Designing an antibody Fv against YdgT

Target, the transcription modulator YdgT from Klebsiella pneumoniae: MTVLDYLLKFRKISSLESLEKLFDHLNYSLTDTQELVNMYRAADHRRAELVSGGKLFDVGQVPKSVWRFVQ

Starting Fv, numbered sequentially along each chain: VH: EVQLVESGGGLVQPGRSLRLSCAASGFTFRKYDMHWARQVPGKGLEWVSGIRGYSGITEYADSVKGRFAMSRDNAKNSLYLEMNSLRTEDTALYYCAKFTLRYIQGRFEGKLVWGQGTTVTVSS VL: DIQMTQSPSSLSASVGDRVTITCRASQSVFDILSWYQQKPGKAPKLLINSASNLDSGVPPWFSGSGSGTDFTLTISSLQPEDFATYYCQQGLGKTYTFGQGTKVEIK

Folding the sequences together gives this model.
Amino acid sequence: MTVLDYLLKFRKISSLESLEKLFDHLNYSLTDTQELVNMYRAADHRRAELVSGGKLFDVGQVPKSVWRFVQ
Amino acid sequence: EVQLVESGGGLVQPGRSLRLSCAASGFTFRKYDMHWARQVPGKGLEWVSGIRGYSGITEYADSVKGRFAMSRDNAKNSLYLEMNSLRTEDTALYYCAKFTLRYIQGRFEGKLVWGQGTTVTVSS
Amino acid sequence: DIQMTQSPSSLSASVGDRVTITCRASQSVFDILSWYQQKPGKAPKLLINSASNLDSGVPPWFSGSGSGTDFTLTISSLQPEDFATYYCQQGLGKTYTFGQGTKVEIK
Repeated sequence: MTVLDYLLKFRKISSLESLEKLFDHLNYSLTDTQELVNMYRAADHRRAELVSGGKLFDVGQVPKSVWRFVQ
Repeated sequence: EVQLVESGGGLVQPGRSLRLSCAASGFTFRKYDMHWARQVPGKGLEWVSGIRGYSGITEYADSVKGRFAMSRDNAKNSLYLEMNSLRTEDTALYYCAKFTLRYIQGRFEGKLVWGQGTTVTVSS
Repeated sequence: DIQMTQSPSSLSASVGDRVTITCRASQSVFDILSWYQQKPGKAPKLLINSASNLDSGVPPWFSGSGSGTDFTLTISSLQPEDFATYYCQQGLGKTYTFGQGTKVEIK
């Protein structure tokens, strides 16, 4: 699955708590390192969207100022 | 500032149990994955176990699987390691650690933050 | 599990020497590789994050390179304070693992 494929799965979720549960499940179940990287990238992108009031950003277009709120 | 303080180490006989604790402060504990690592005197570092922040899913190194149980109490900002059926090879300095991998601004970042450790000695 | 093989296990060098330490991962970890320095009686200290990014306050004679499976820590001019043990660490996936360590001794 691509980064965008994972992001579309995560966009079905509207709360940070539910996102983190799905992320933890995938992190436990995935063994392929390319899949893990794609999933991690999409998850952090979705975390950025959720902390921005649910605004959708294109891949690679999350504003620099948003990232301090993800961590 | 992030602070991790381990406690509960000591001298025990093989086959006995110990419970390690780690008190965390300076960050939102429930958001971060937490880990135990250990270092045998004069040897390298070994990851022991990890626990997820939100789900509490645990994972263990093969050398401790079935003997150690890791848990967290997010209300108390505390991490625990129950060590059962201890063996002499479990003798080590045990570290509590905070680690979460993030992808931020086009790159991966992850910084392992450690406590000072608590010593466990398993000896007859 | 992703295994990390670090070499050499120890080395001796003179002040001013160029020192290289290598780390190999059993699978690609991309650039998700850190280097730590540990002095006796102290917890490990981060030197390099993401294969090549020096942590704040780290001397400029340290550098890191590599991606995928093969990584190098370089000390371009060894100083007396660089006597320590060095570890690589990968942080991808459900477990993170360390190299076996490299003890650097000053002649």

All structures here are modeled, so read every effect on binding as a prediction, not a measurement.

1. Problem: VH R52Y, S55T and F108G: keep or toss, binding-wise? Solution: Either; predicted binding is about the same, and the starting design remains the baseline. In CDR-H2, VH Y52 adds a hydrogen bond to target N27, and VH T55 reaches target K21 and H25. In CDR-H3, glycine gives up the ring that covered target V37, Y40 and R41. The pose shifts and VH R102 loses its salt bridge to target D44, so gains and losses may cancel.

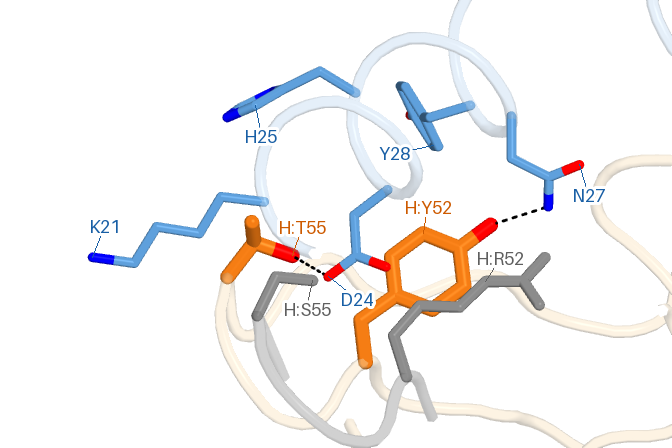
VH R52Y and S55T near target K21, D24, H25, N27 and Y28, with old side chains gray, new ones orange and target residues blue. Dashes in these pictures mark polar contacts in a single prediction; a bond that most other predictions lack is treated as absent in the text.

2. Problem: Hypothetically, would VH E59D and L101G make binding worse or better? Solution: Worse, by prediction. The shorter VH D59 loses a faint contact with target Y28. Glycine cannot replace leucine against target Y40, and VH F108 also leaves target V37 and Y40, suggesting a loss of hydrophobic packing.

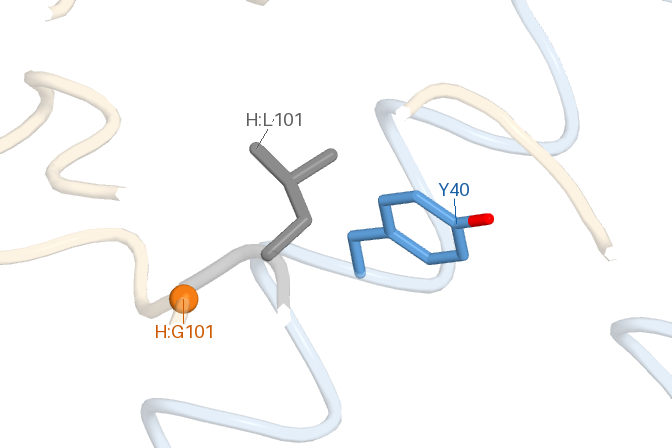
VH L101G beside target Y40.

3. Problem: Is the VH L101I and I104F variant an upgrade or a downgrade? Solution: A predicted downgrade. Both CDR-H3 positions stay hydrophobic and keep their partners, target Y40 and W67 respectively. Indirect losses may matter: VH Q105 leaves target K64, and VL K94 drops its hydrogen bond to the target Y28 backbone.

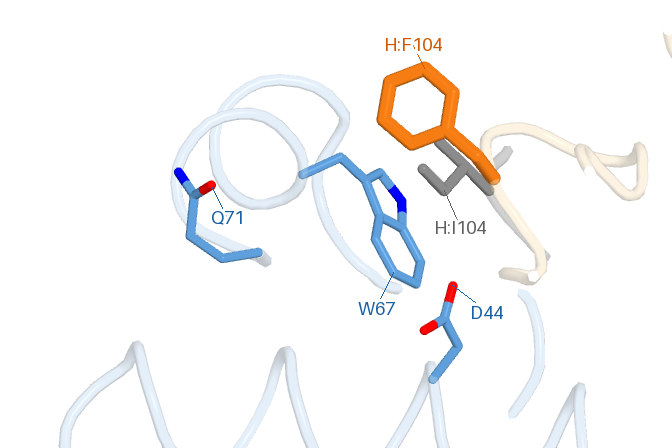
VH I104F among target D44, W67 and Q71.

4. Problem: VH Y54F and Y103V: keep or toss? Solution: Toss; modeled binding worsens. VH F54 still meets target E20 and adds E17, though without a hydroxyl to offer these acids. VH V103 keeps the backbone hydrogen bond to target D44 but packs against Y40 and R41 instead of R41 and D44. Either change could be responsible.

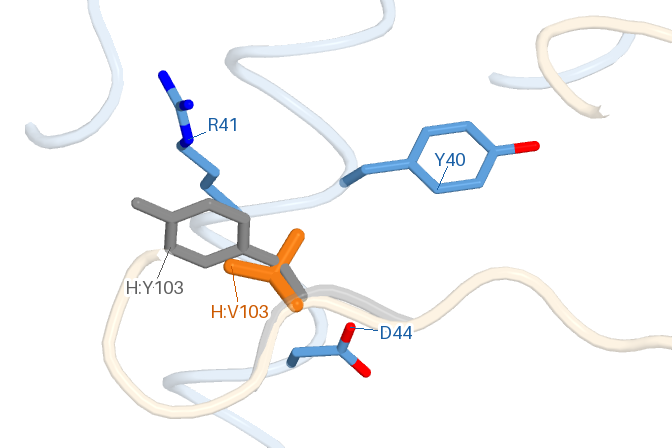
VH Y103V beside target Y40, R41 and D44.

5. Problem: Would VH Y54L, L101E and R102Q weaken or strengthen binding? Solution: Weaken it greatly, by prediction. The variant cannot be placed reliably on the target, so its contacts are unknown. It removes the ring beside target E20, charges the position facing Y40 and neutralizes the partner of D44, all plausible costs.

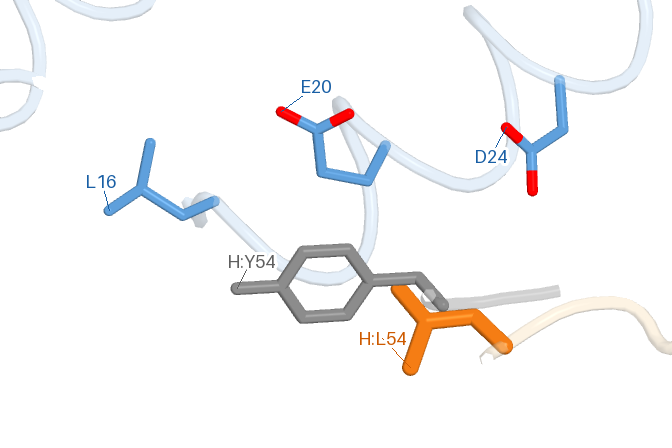
VH Y54L with target L16, E20 and D24.

6. Problem: Is VH R102F with VL G93R an upgrade or a downgrade? Solution: A large predicted downgrade. Phenylalanine cannot form arginine's salt bridge and only grazes target D44. In CDR-L3, VL R93 reaches target L36 and the T31 backbone, while VL S28 loses its hydrogen bond to target T33. The missing charge pair is a likely contributor.

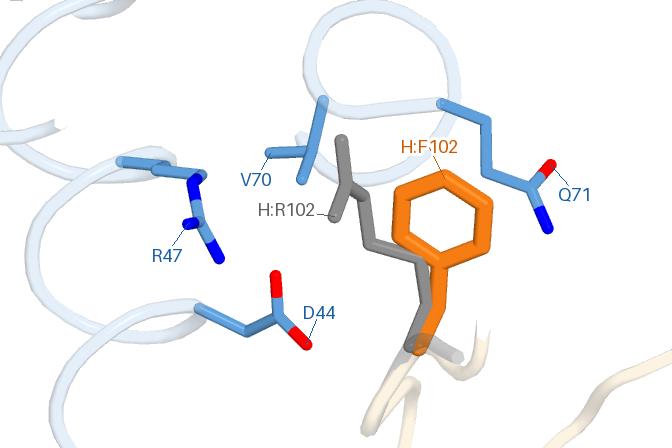
VH R102F near target D44, R47, V70 and Q71.

7. Problem: VH Y54R and VL F30I: keep or toss? Solution: Either; expected binding hardly changes, and the baseline stands. VH R54 lies against target E20 as tyrosine did, without a salt bridge. In CDR-L1, VL I30 covers the same target T33, Q34 and V37, so a ring seems optional there.

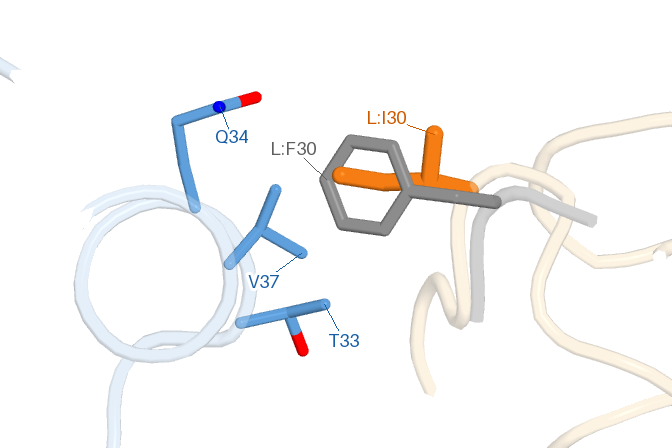
VL F30I against target T33, Q34 and V37.

8. Problem: Hypothetically, would VL I32V make binding worse or better? Solution: Better, by prediction, and this becomes the baseline. Trimming this CDR-L1 side chain removes only a marginal contact with target V37. The benefit may come from resettling: VH Y32, E59 and I104 pick up target Q71, Y28 and V70 respectively, although VL F30 and VH F108 shed some packing.

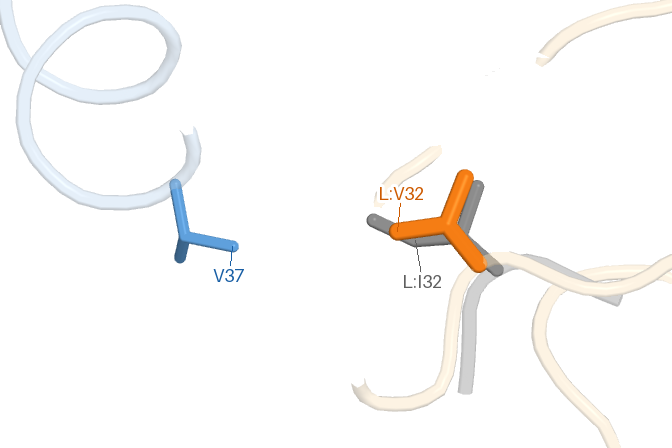
VL I32V near target V37.

9. Problem: Is the VH I57L, Q105E and E109K variant an upgrade or a downgrade? Solution: A predicted upgrade, and all three carry forward. In CDR-H2, VH I57 only brushes target D24 in the baseline, whereas leucine packs against D24 and Y28 and makes a backbone hydrogen bond to Y28. VH E105 keeps target K64 and W67, and its charge may suit the lysine. VH position 109 has no lasting contact either way. The credit cannot be divided.

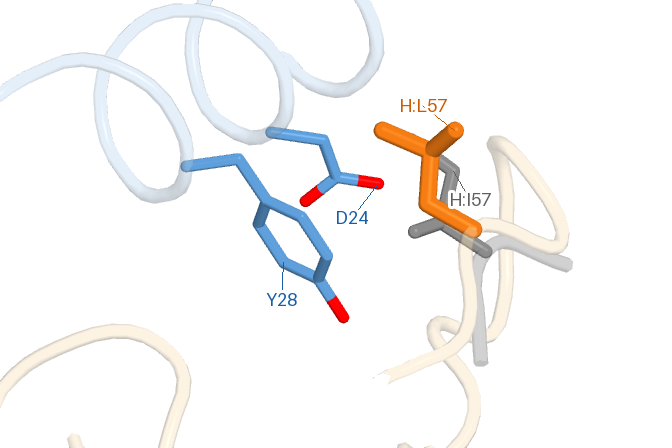
VH I57L beside target D24 and Y28.

10. Problem: VH L112A and VL S28E: keep or toss? Solution: Keep; computed binding improves, and both join the baseline. VH position 112 makes no stable target contact before or after, and VL E28 retains serine's backbone hydrogen bond to target T33. VL L92 gains packing on target T33 and V37, but the mutated residues' own contacts leave the improvement unexplained.

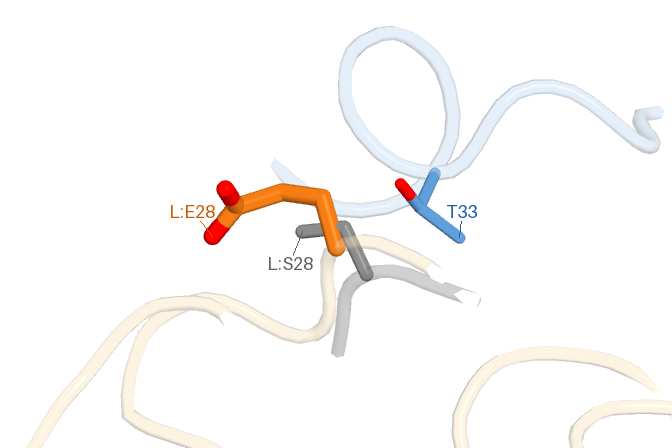
VL S28E beside target T33.

11. Problem: Would VL Q27F and L92F make binding worse or better? Solution: Much worse, by prediction. VL position 27 only skims target T33 in either form. VL F92 trades leucine's contacts with target V37 and Y40 for L36, perhaps because the ring fits poorly. VH L57 also loses its hydrogen bond to target Y28.

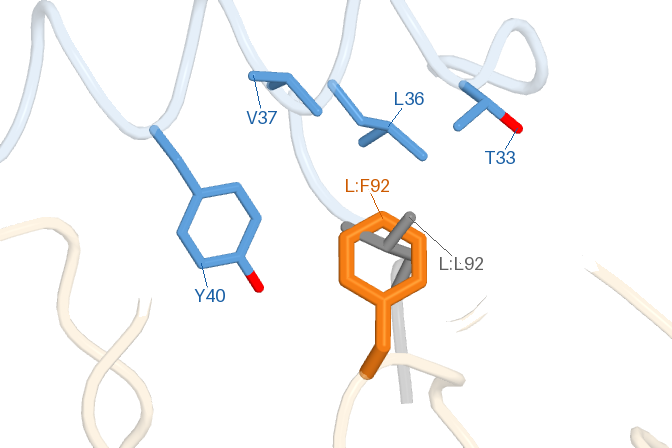
VL L92F among target T33, L36, V37 and Y40.

12. Problem: Is VH R52N with VL G91S an upgrade or a downgrade? Solution: Neither; the prediction is a sideways move, and the baseline stays. VH N52 still touches target D24 but gives up arginine's salt bridge and its contact with target Y28. VL position 91 remains at the fringe of target Y40. New hydrogen bonds from VH R102 and VL K94 to the target backbone may compensate.

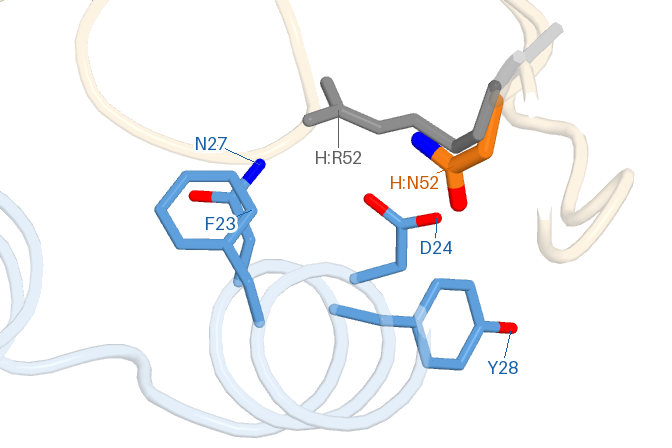
VH R52N near target F23, D24, N27 and Y28.

13. Problem: VH F108R: keep or toss? Solution: Toss; predicted binding worsens sharply. Arginine abandons target V37 and Y40 and forms a salt bridge with D44, close to the like-charged R47. VH R102 loses its own bridge to target D44, and VH L101 leaves target Y40. Since glycine is tolerated here in variant 1, the added charge probably matters beyond the missing ring.

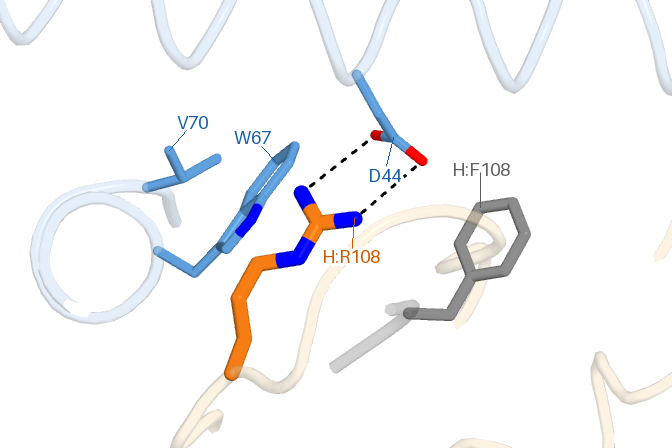
VH F108R near target D44, W67 and V70, with the old binder laid onto the new pose.

14. Problem: Hypothetically, would VH R102Y and VL L92E make binding worse or better? Solution: Far worse, by prediction. VH Y102 contacts target R47 and Q71 but loses the salt bridge to D44. VL E92 withdraws from target T33 and V37, a largely nonpolar patch that probably disfavors a charge. The whole pose moves.

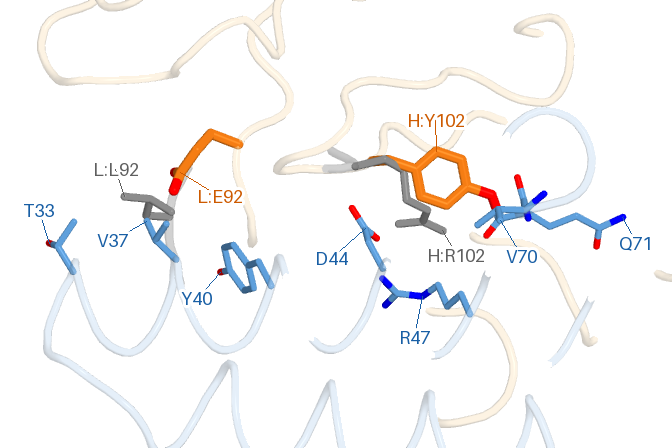
VH R102Y and VL L92E with target T33, V37, Y40, D44, R47, V70 and Q71.

15. Problem: Is VH G50P and Y103V with VL G93E an upgrade or a downgrade? Solution: A steep predicted downgrade. VH P50 loses a slight contact with target Y28, while VH V103 retains target R41 and D44 and adds Y40. VL E93 forfeits glycine's backbone hydrogen bonds to target N27 and Y40, suggesting that this spot has little room for a large side chain.

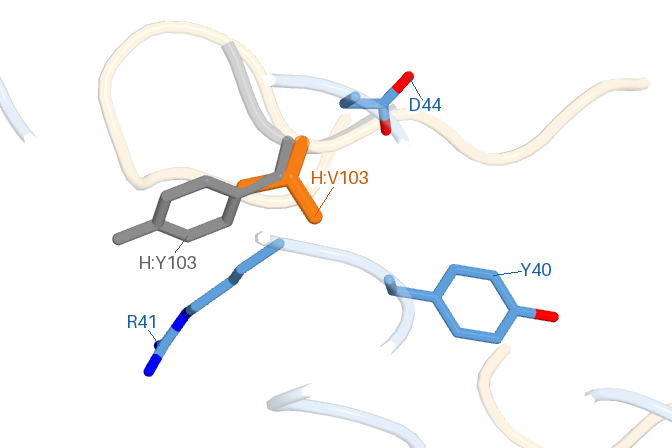
VH Y103V against target Y40, R41 and D44.

16. Problem: VH T58L and Y103H with VL L92S: keep or toss? Solution: Toss; modeled binding falls greatly. VH L58 loses a faint contact with target Y28, and VH H103 drops the backbone hydrogen bond to target D44, now only brushing it and R41. VL S92 swaps leucine's packing for a backbone hydrogen bond to target Y40. The pose shifts, plausibly because two anchors weaken together.

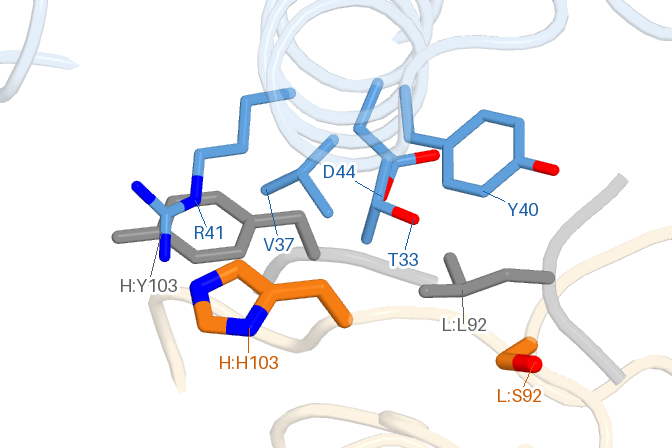
VH Y103H and VL L92S with target T33, V37, Y40, R41 and D44.

17. Problem: Would VH Y54R, L101S and E105L make binding worse or better? Solution: Much worse, by prediction. VH R54 keeps target E20 but not E17, VH S101 leaves target Y40, and VH L105 keeps target W67 but not K64. The salt bridge from VH R102 to target D44 also breaks. VH Y54R is tolerated in variant 7, so suspicion falls on the other two.

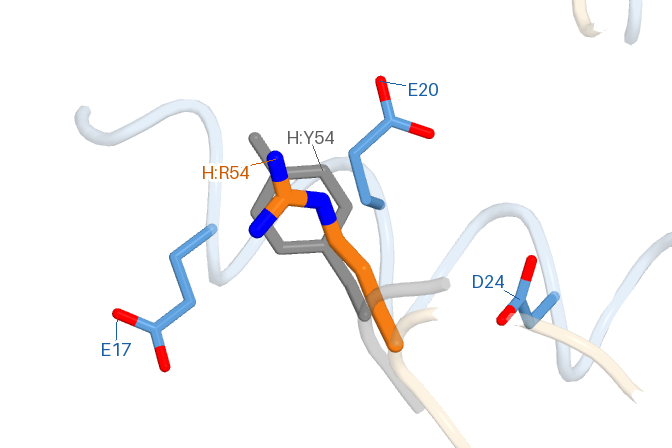
VH Y54R near target E17, E20 and D24.

The best design is variant 10, predicted to bind far better than the start. It carries VH I57L, Q105E, E109K and L112A, and VL S28E and I32V.

Final sequence: VH: EVQLVESGGGLVQPGRSLRLSCAASGFTFRKYDMHWARQVPGKGLEWVSGIRGYSGLTEYADSVKGRFAMSRDNAKNSLYLEMNSLRTEDTALYYCAKFTLRYIEGRFKGKAVWGQGTTVTVSS VL: DIQMTQSPSSLSASVGDRVTITCRASQEVFDVLSWYQQKPGKAPKLLINSASNLDSGVPPWFSGSGSGTDFTLTISSLQPEDFATYYCQQGLGKTYTFGQGTKVEIK

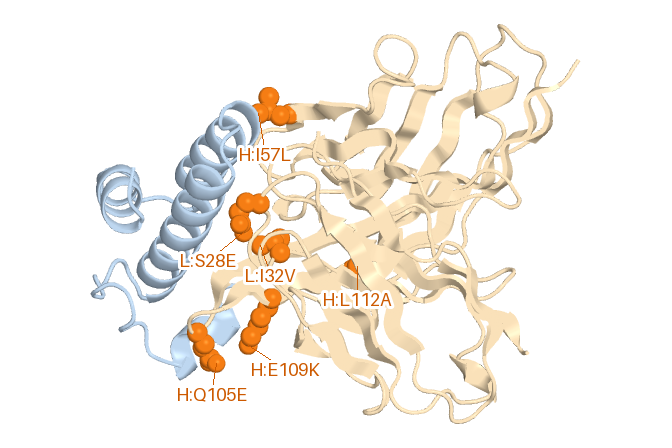
The final complex, with the target pale blue, the binder pale orange and side chains that differ from the start as orange spheres.

The predictions favor hydrophobic cover for the target helix bearing T33, V37 and Y40, supplied by leucines at VL 92 and VH 101 and phenylalanine at VH 108. They favor arginine at VH 102 and tyrosine at VH 103 against target D44, and glycine at VL 93. Leucine at VH 57 appears to suit target D24 and Y28, while isoleucine at VH 104 and glutamate at VH 105 meet target W67 and K64. Valine beats isoleucine at VL 32, and VH 52, VH 54 and VL 30 seem more forgiving.

Most of these preferences are inferred from combined mutations. The clearest thing to avoid is arginine at VH 108. The models also discourage removing the charge at VH 102, or putting polar or charged side chains in place of the two leucines facing target Y40.